The target is an addiction module antitoxin from the Terrabacteria group.

Target sequence: MSKISIEVSPETAAAYQSASSEEKERVRILIDLLMRRPSEDDSDFLGKLMDEISDRAEARGLTPEILESLLNEP

Starting minibinder sequence: SKKLKRKLKRIIRKARKFAILFPGVRDKDLFEDFKFVKIVLNIMIDRLLKEIDDEDDDEDFKKEVKKEAKEVKKLFDKVEKKMEKRLQ

Co-folded model of the target and the binder:
Amino acid sequence: MSKISIEVSPETAAAYQSASSEEKERVRILIDLLMRRPSEDDSDFLGKLMDEISDRAEARGLTPEILESLLNEP
Amino acid sequence: SKKLKRKLKRIIRKARKFAILFPGVRDKDLFEDFKFVKIVLNIMIDRLLKEIDDEDDDEDFKKEVKKEAKEVKKLFDKVEKKMEKRLQ
């Protein structure tokens, strides 16, 4: 694991310092995605991410409402 | 190329199925999860569109995929807004 230094606003620094471990990890993932060369692992990551979050939502009792209006956008 | 076309269409198709699960969700943690997926999706769509624009000279295909990409980004924006309202 390596460290980098970047200049950020005082508000951004405070937000990061108080962020949860999960929020900090997501920031690191975004930095990696933006700086790394694209790979097949990146598209697999998005698919796995969507699957994991869908499973989490199903476990919490999804309550679908009016979905068709979103699919049939004006 | 056909490979890039399939990859982008597959991602868009999966993302649409994902997004329609969320308009009725009232869970703050799931809302944050959805927003993270939206950010990652936007980054990956933009990368794939750039590769297609650089490598593919089929202008009708480029126009089609840019339209599909714009539509799925709008879908995620609309779902996000609906979730935000439900948490208020």

The complexes described here were modeled, and every binding outcome is a prediction drawn from them rather than a measurement.

The first design changed the binder at I11R and F22D and scored far below the starting sequence, which remained the running best. In the binder's first helix, I11 had rested against target S43, and F22 against target I53 and A57. The variant could not be placed reliably on the target. Putting charges at two nonpolar contact positions plausibly disrupted the fit, though either could have been responsible.

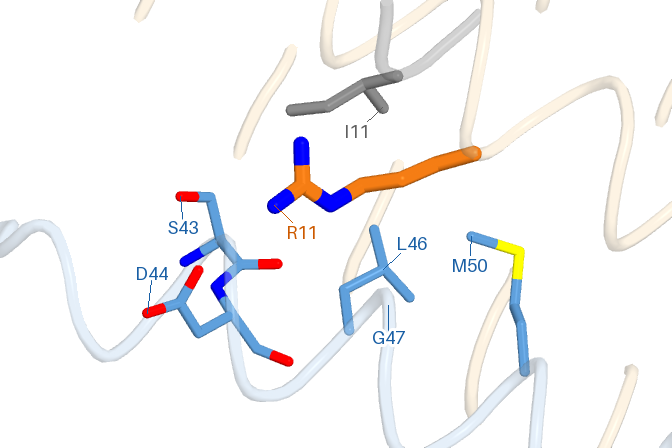
I11R laid onto the earlier pose near target S43, L46 and M50, with the old side chain gray, the new one orange and target residues blue. The close-ups each come from a single predicted structure, whose polar contacts are dashed; the discussion ignores those that don't recur across predictions.

R10K with R47K scored above the start and became the running best. Binder position 10 had no lasting contact either way. In the second helix, R47 had hydrogen-bonded to the backbone of target L33 and R36, touched P38 and formed a salt bridge with D42. Lysine gave up the salt bridge but added side-chain and backbone contact with target L34, suggesting that its compact amine suited this cluster of backbone carbonyls.

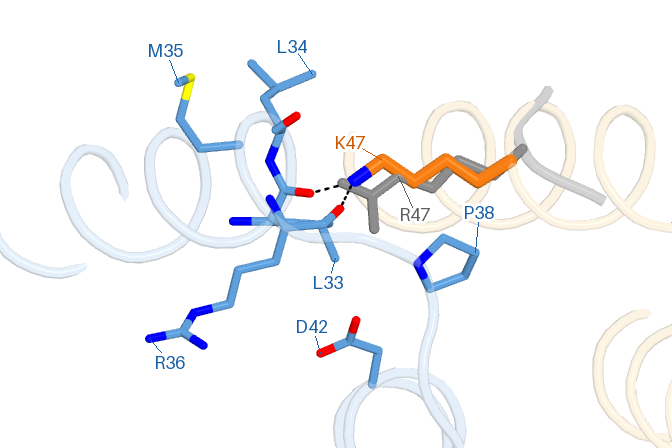
R47K among target L33, L34, R36, P38 and D42.

F18Y, V25A and K47R together scored below the running best. Binder Y18 still met target M50 and I53, and A25, in the loop, still met target L62. Arginine at 47 recovered target D42 and lost L34. That reversal fit a preference for lysine, although the added hydroxyl or the smaller loop residue could also have cost something.

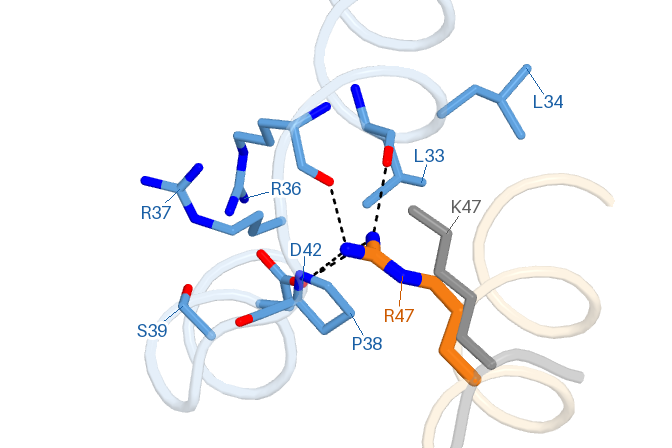
K47R beside target L33, L34, R36, P38 and D42.

A design carrying I20M, D33E and F36L scored far below the running best. Binder M20 kept a backbone hydrogen bond with target E65 but traded P64 and L67 for I66. In the second helix, E33 kept the salt bridge to target R56 and lost the one to R26. Binder F36 had lain against target R26, I29, L30 and L49, whereas leucine only grazed R26 and L30. The weakened contacts along this helix seemed the likeliest cause.

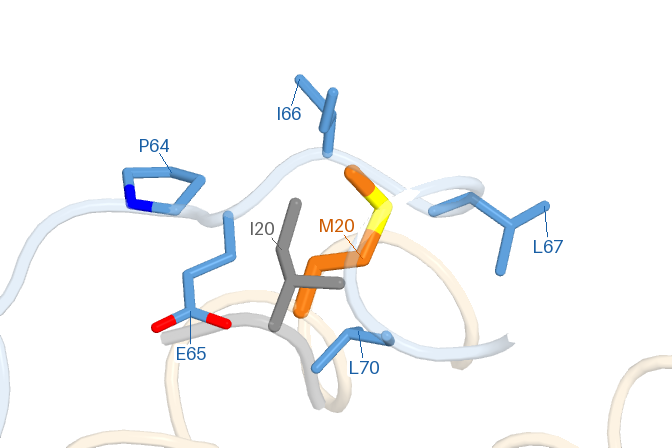
I20M near target P64, E65, I66 and L67.

The combination of I20K, V40L and E51A scored below the running best. Binder K20 retained only a faint contact with target L67, and A51 lost the glutamate's contact with target P38. L40 reached target I29 and L30 as well as L33 and L46, but binder I39 lost target L30. The larger side chain may have crowded its neighbor, though the other losses could equally explain the drop.

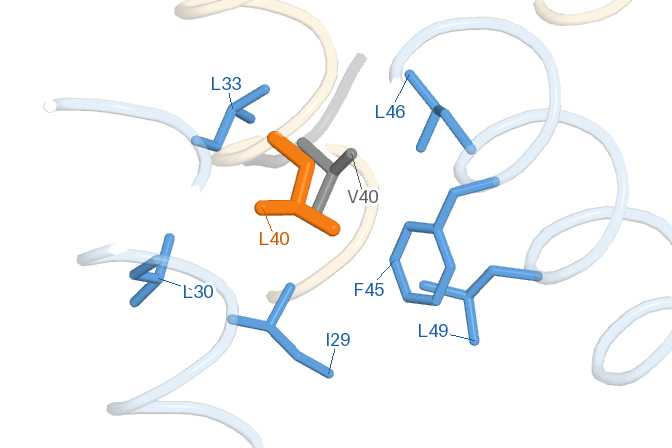
V40L among target I29, L30, L33 and L46.

With R16Y and F36E, the design scored far below the running best. Binder Y16 picked up target L67. E36 formed a salt bridge with target R26 but abandoned I29, L30 and L49, while binder D33 lost its own bridge to that arginine. A carboxylate appeared to be a poor substitute for a ring on this largely hydrophobic patch.

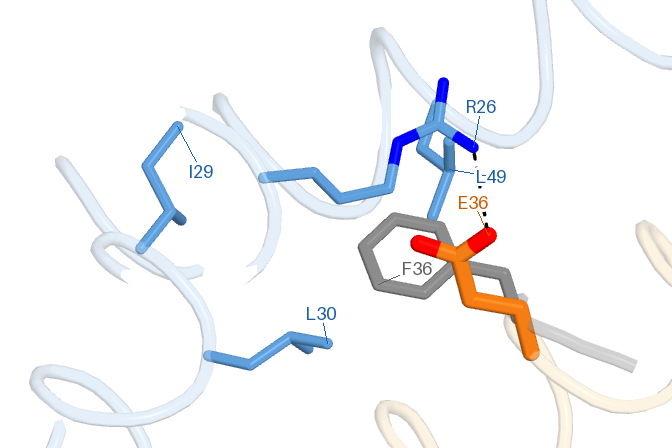
F36E facing target R26, I29, L30 and L49.

K7H and L21V scored about level with the running best and were not kept. Binder position 7 shifted from target S43 to E40. L21 had lain along the target from S54 to P64, while valine only brushed A57 and L62. Losing so much contact at no apparent cost suggested that this end of the first helix contributed little.

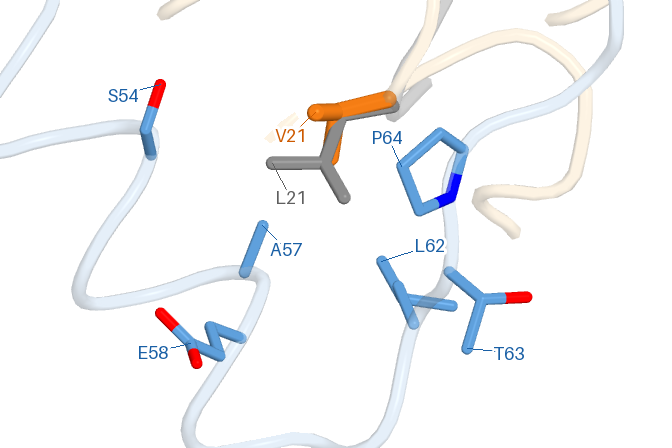
L21V near target S54, A57, E58 and L62.

I20L, P23A and K78E also scored on a par with the running best, which stood. Binder positions 20 and 23 exchanged their contacts around target P64, E65 and L67 for a slight touch on L71. In the third helix, E78 lost the lysine's marginal contact with target L70 and L71. Binder I11 and A15 gained target M50, perhaps offsetting the losses.

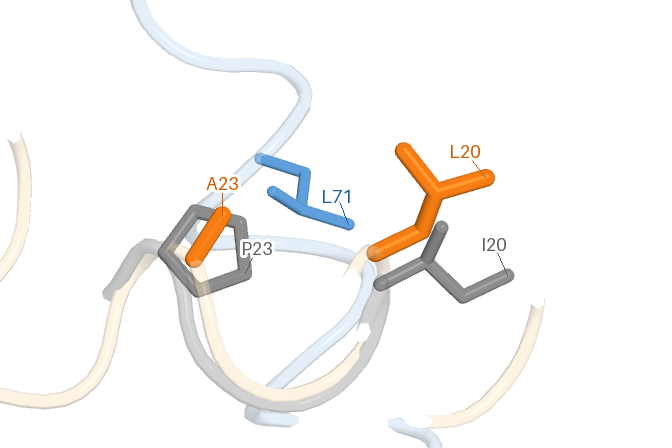
I20L and P23A near target L71, with the old binder laid onto the new pose.

The design with A19Y, P23W and V40T scored much the same as the running best and was set aside. Binder position 19 stayed clear of the target, and W23 met target L71 instead of E65. T40 kept target L33 and L46 and added L49. Threonine shares valine's size and branching, so shape may have mattered more here than a fully nonpolar surface.

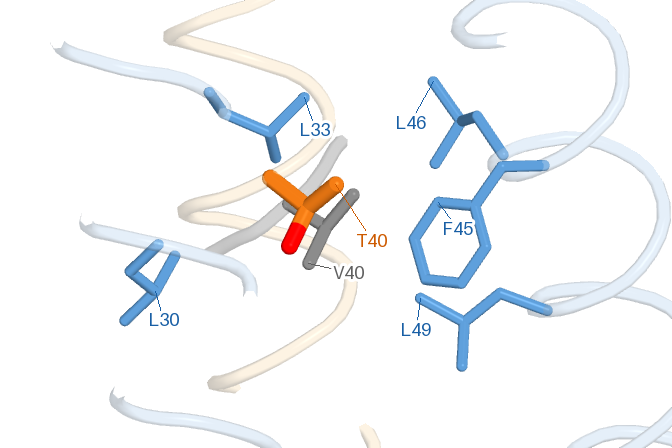
V40T among target L33, L46 and L49.

F36L paired with L75W scored far below the running best. Of the patch that binder F36 had covered, leucine held only target L49, and binder I39 again lost target L30. In the third helix, W75 met target L70 and L71 instead of L67 and L71. Since that position stayed engaged, the missing ring was the stronger suspect.

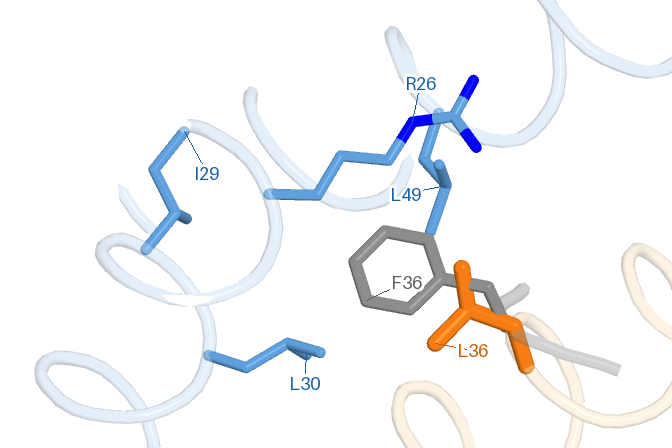
F36L opposite target R26, I29, L30 and L49.

K14N, I20R and F22M scored roughly even with the running best and were not carried forward. Binder N14 lost the salt bridge to target D51 and the contact with G47, and scarcely reached M50. R20 only skimmed target L67 and L71, and M22 kept target I53 but not A57. The salt bridge therefore looked dispensable, and methionine an adequate hydrophobic replacement at 22.

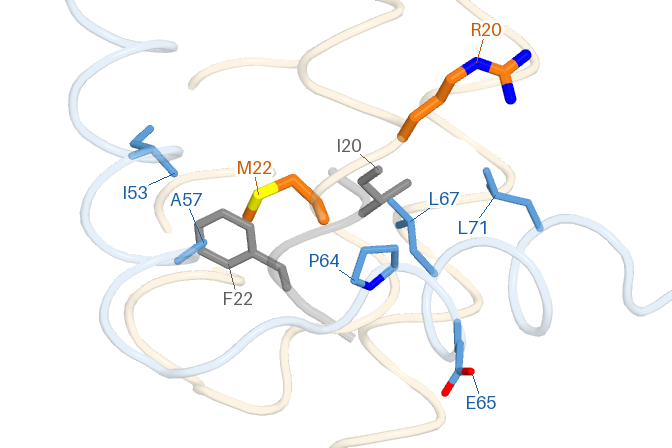
I20R and F22M near target I53, A57, L67 and L71.

Changing L30N and F36M gave a design that scored far below the running best. Binder L30 had rested on target A57 and R60, and F36 on the patch around target I29 and L49. No dependable arrangement of the complex emerged. A polar amide and a flexible thioether may together have removed too much of the second helix's hydrophobic support.

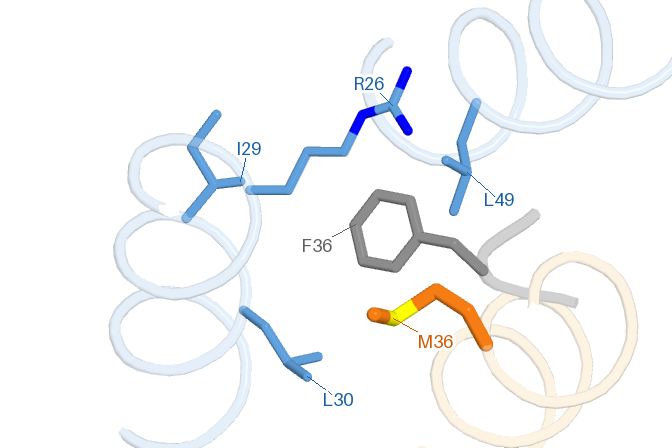
F36M with target R26, I29, L30 and L49.

K7L, F36T and K78R scored far below the running best as well. Binder L7 moved from target S43 to E40, and R78 gained hydrogen bonds to the backbone of target L71 and E73. T36, however, made no sustained contact. Threonine was presumably too short to span the patch, and the new peripheral bonds did not rescue the design.

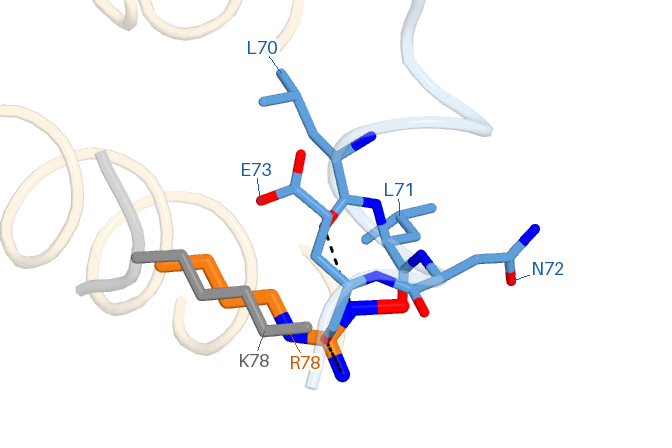
K78R beside target L70, L71 and E73.

When F36L was combined with L75D, the design scored far below the running best. Binder L36 reached target L30 and L49 but not R26 or I29, and D75 lost target L67 and L71. Aspartate suited those leucines poorly, but similar drops had accompanied F36L with other partners, pointing again to position 36.

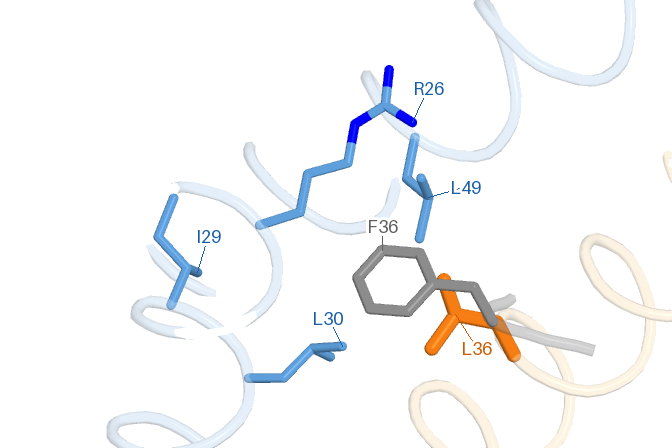
F36L against target R26, I29, L30 and L49.

K7I, F22M and D29E scored above the running best and replaced it. Binder I7 lay against target E40 instead of S43, M22 held target I53 without A57, and E29 lost a slight contact with target R60. Elsewhere, binder V25 gained target A57, and binder E55 formed a salt bridge with target R37. These indirect gains may have helped, as the changed residues' own contacts offered no clear explanation.

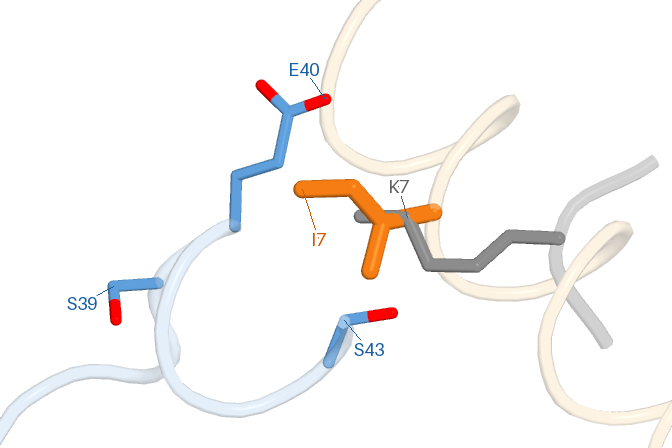
K7I near target S39, E40 and S43.

L21S, P23V and K78W scored about equal to the new running best and were dropped. Binder S21 gave up firm contact with target E58 and L62, V23 only grazed target L70, and W78 lost a faint touch on target E73. Once more, contacts toward the target's C-terminal end appeared to matter little.

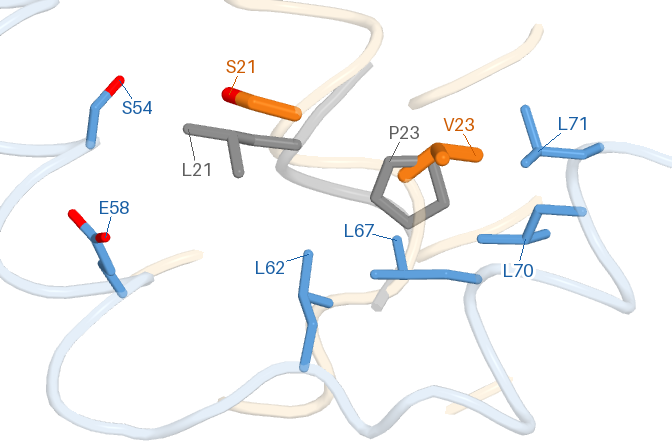
L21S and P23V near target S54, E58, L62 and L70.

A design with D27Q, L30W and E51W scored far below the running best. In the binder's loop, neutral Q27 lost the salt bridge to target R60. L30 had fitted against target R56, A57 and R60, but the bulky tryptophan made only glancing contact with I53 and A57. W51 touched target R37 and P38 without the glutamate's salt bridge. Lost charge pairing and poor fit could both have contributed.

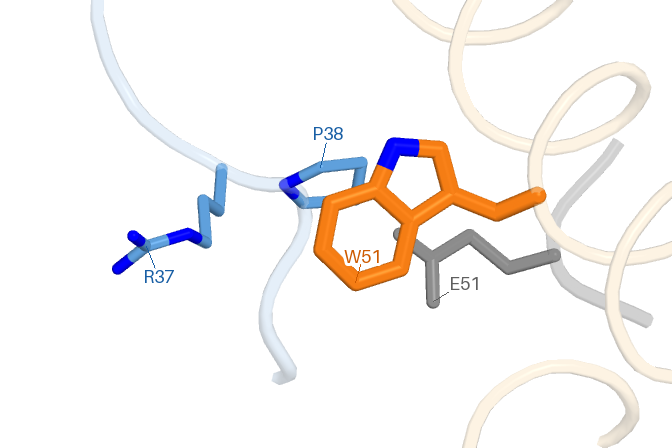
E51W beside target R37 and P38.

R6K and D33I together scored far below the running best. Binder K6 lost the arginine's salt bridge with target E40. I33 touched target L49 and I53 but could not pair with R26 and R56 as aspartate had. Those arginines apparently made an acid worthwhile despite nearby target E22, although the loss at position 6 may have shared the blame.

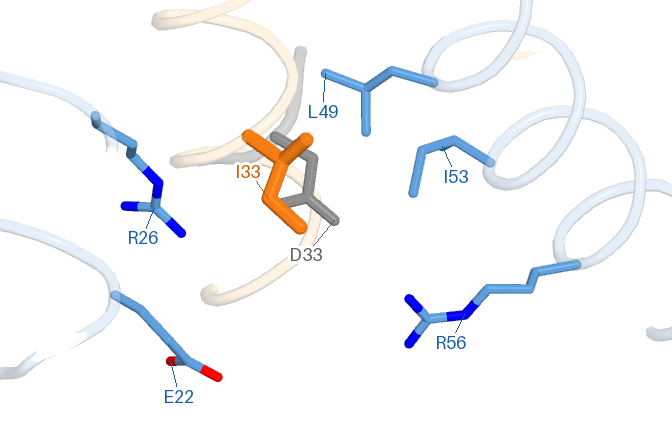
D33I among target E22, R26, L49, I53 and R56.

L4Y, K10R and V65A scored above the running best and were adopted. Binder Y4 reached target P38, which leucine had not. Where K10 had only brushed target D44, the restored arginine formed a salt bridge with target E40 and a hydrogen bond with S43. Binder position 65 remained off the interface. The new contacts near the binder's N terminus were the likely source of the gain.

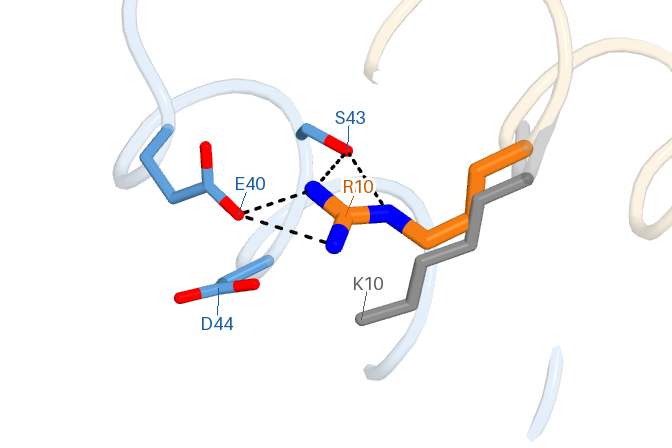
K10R with target E40, S43 and D44.

That design was the best overall. It scored far above the start, had a confidently predicted interface, and carried L4Y, K7I, F22M, D29E, R47K and V65A.

Final sequence: SKKYKRILKRIIRKARKFAILMPGVRDKELFEDFKFVKIVLNIMIDKLLKEIDDEDDDEDFKKEAKKEAKEVKKLFDKVEKKMEKRLQ

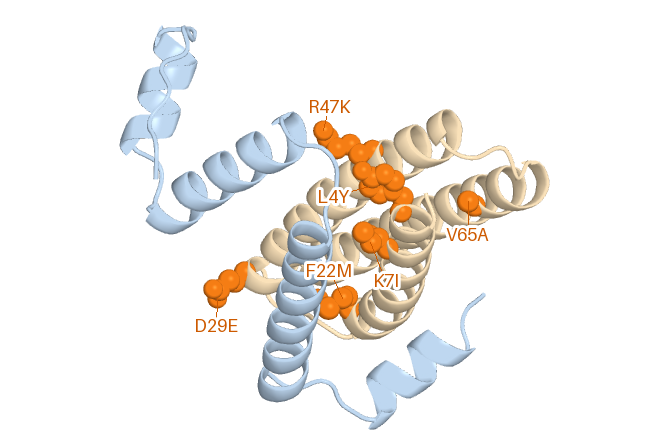
The whole final complex, with the target pale blue, the binder pale orange and side chains that differ from the start as orange spheres.

The predictions favored a hydrophobic second helix on the binder, with F36 covering target R26, I29, L30 and L49. Every design that replaced this phenylalanine scored far lower, though none changed it alone. Binder V37, I39, V40, L41, I43 and M44 extended that face across target L30, L33, L34, L46, L49 and M50. A small branched residue seemed to suit binder position 40, and leucine position 30. From the first helix, binder F18 and M22 supplied nonpolar contact around target M50 and I53.

Around that core, the predictions favored complementary charges: binder D33 between target R26 and R56, binder D27 at target R60, and binder E51 and E55 at target R37. Lysine appeared preferable at binder position 47, against the target backbone at L34 and R36. The best design also set binder R6 and R10 against target E40, and binder Y4 against target P38.

The changes to avoid, as far as combined changes could show, were smaller or charged residues at binder position 36, polar or bulky ones at 30, charges at 11 and 22 together, and loss of the acids facing the target's arginines. Binder positions 14, 20, 21, 23 and 78 tolerated substitution with little effect on predicted binding.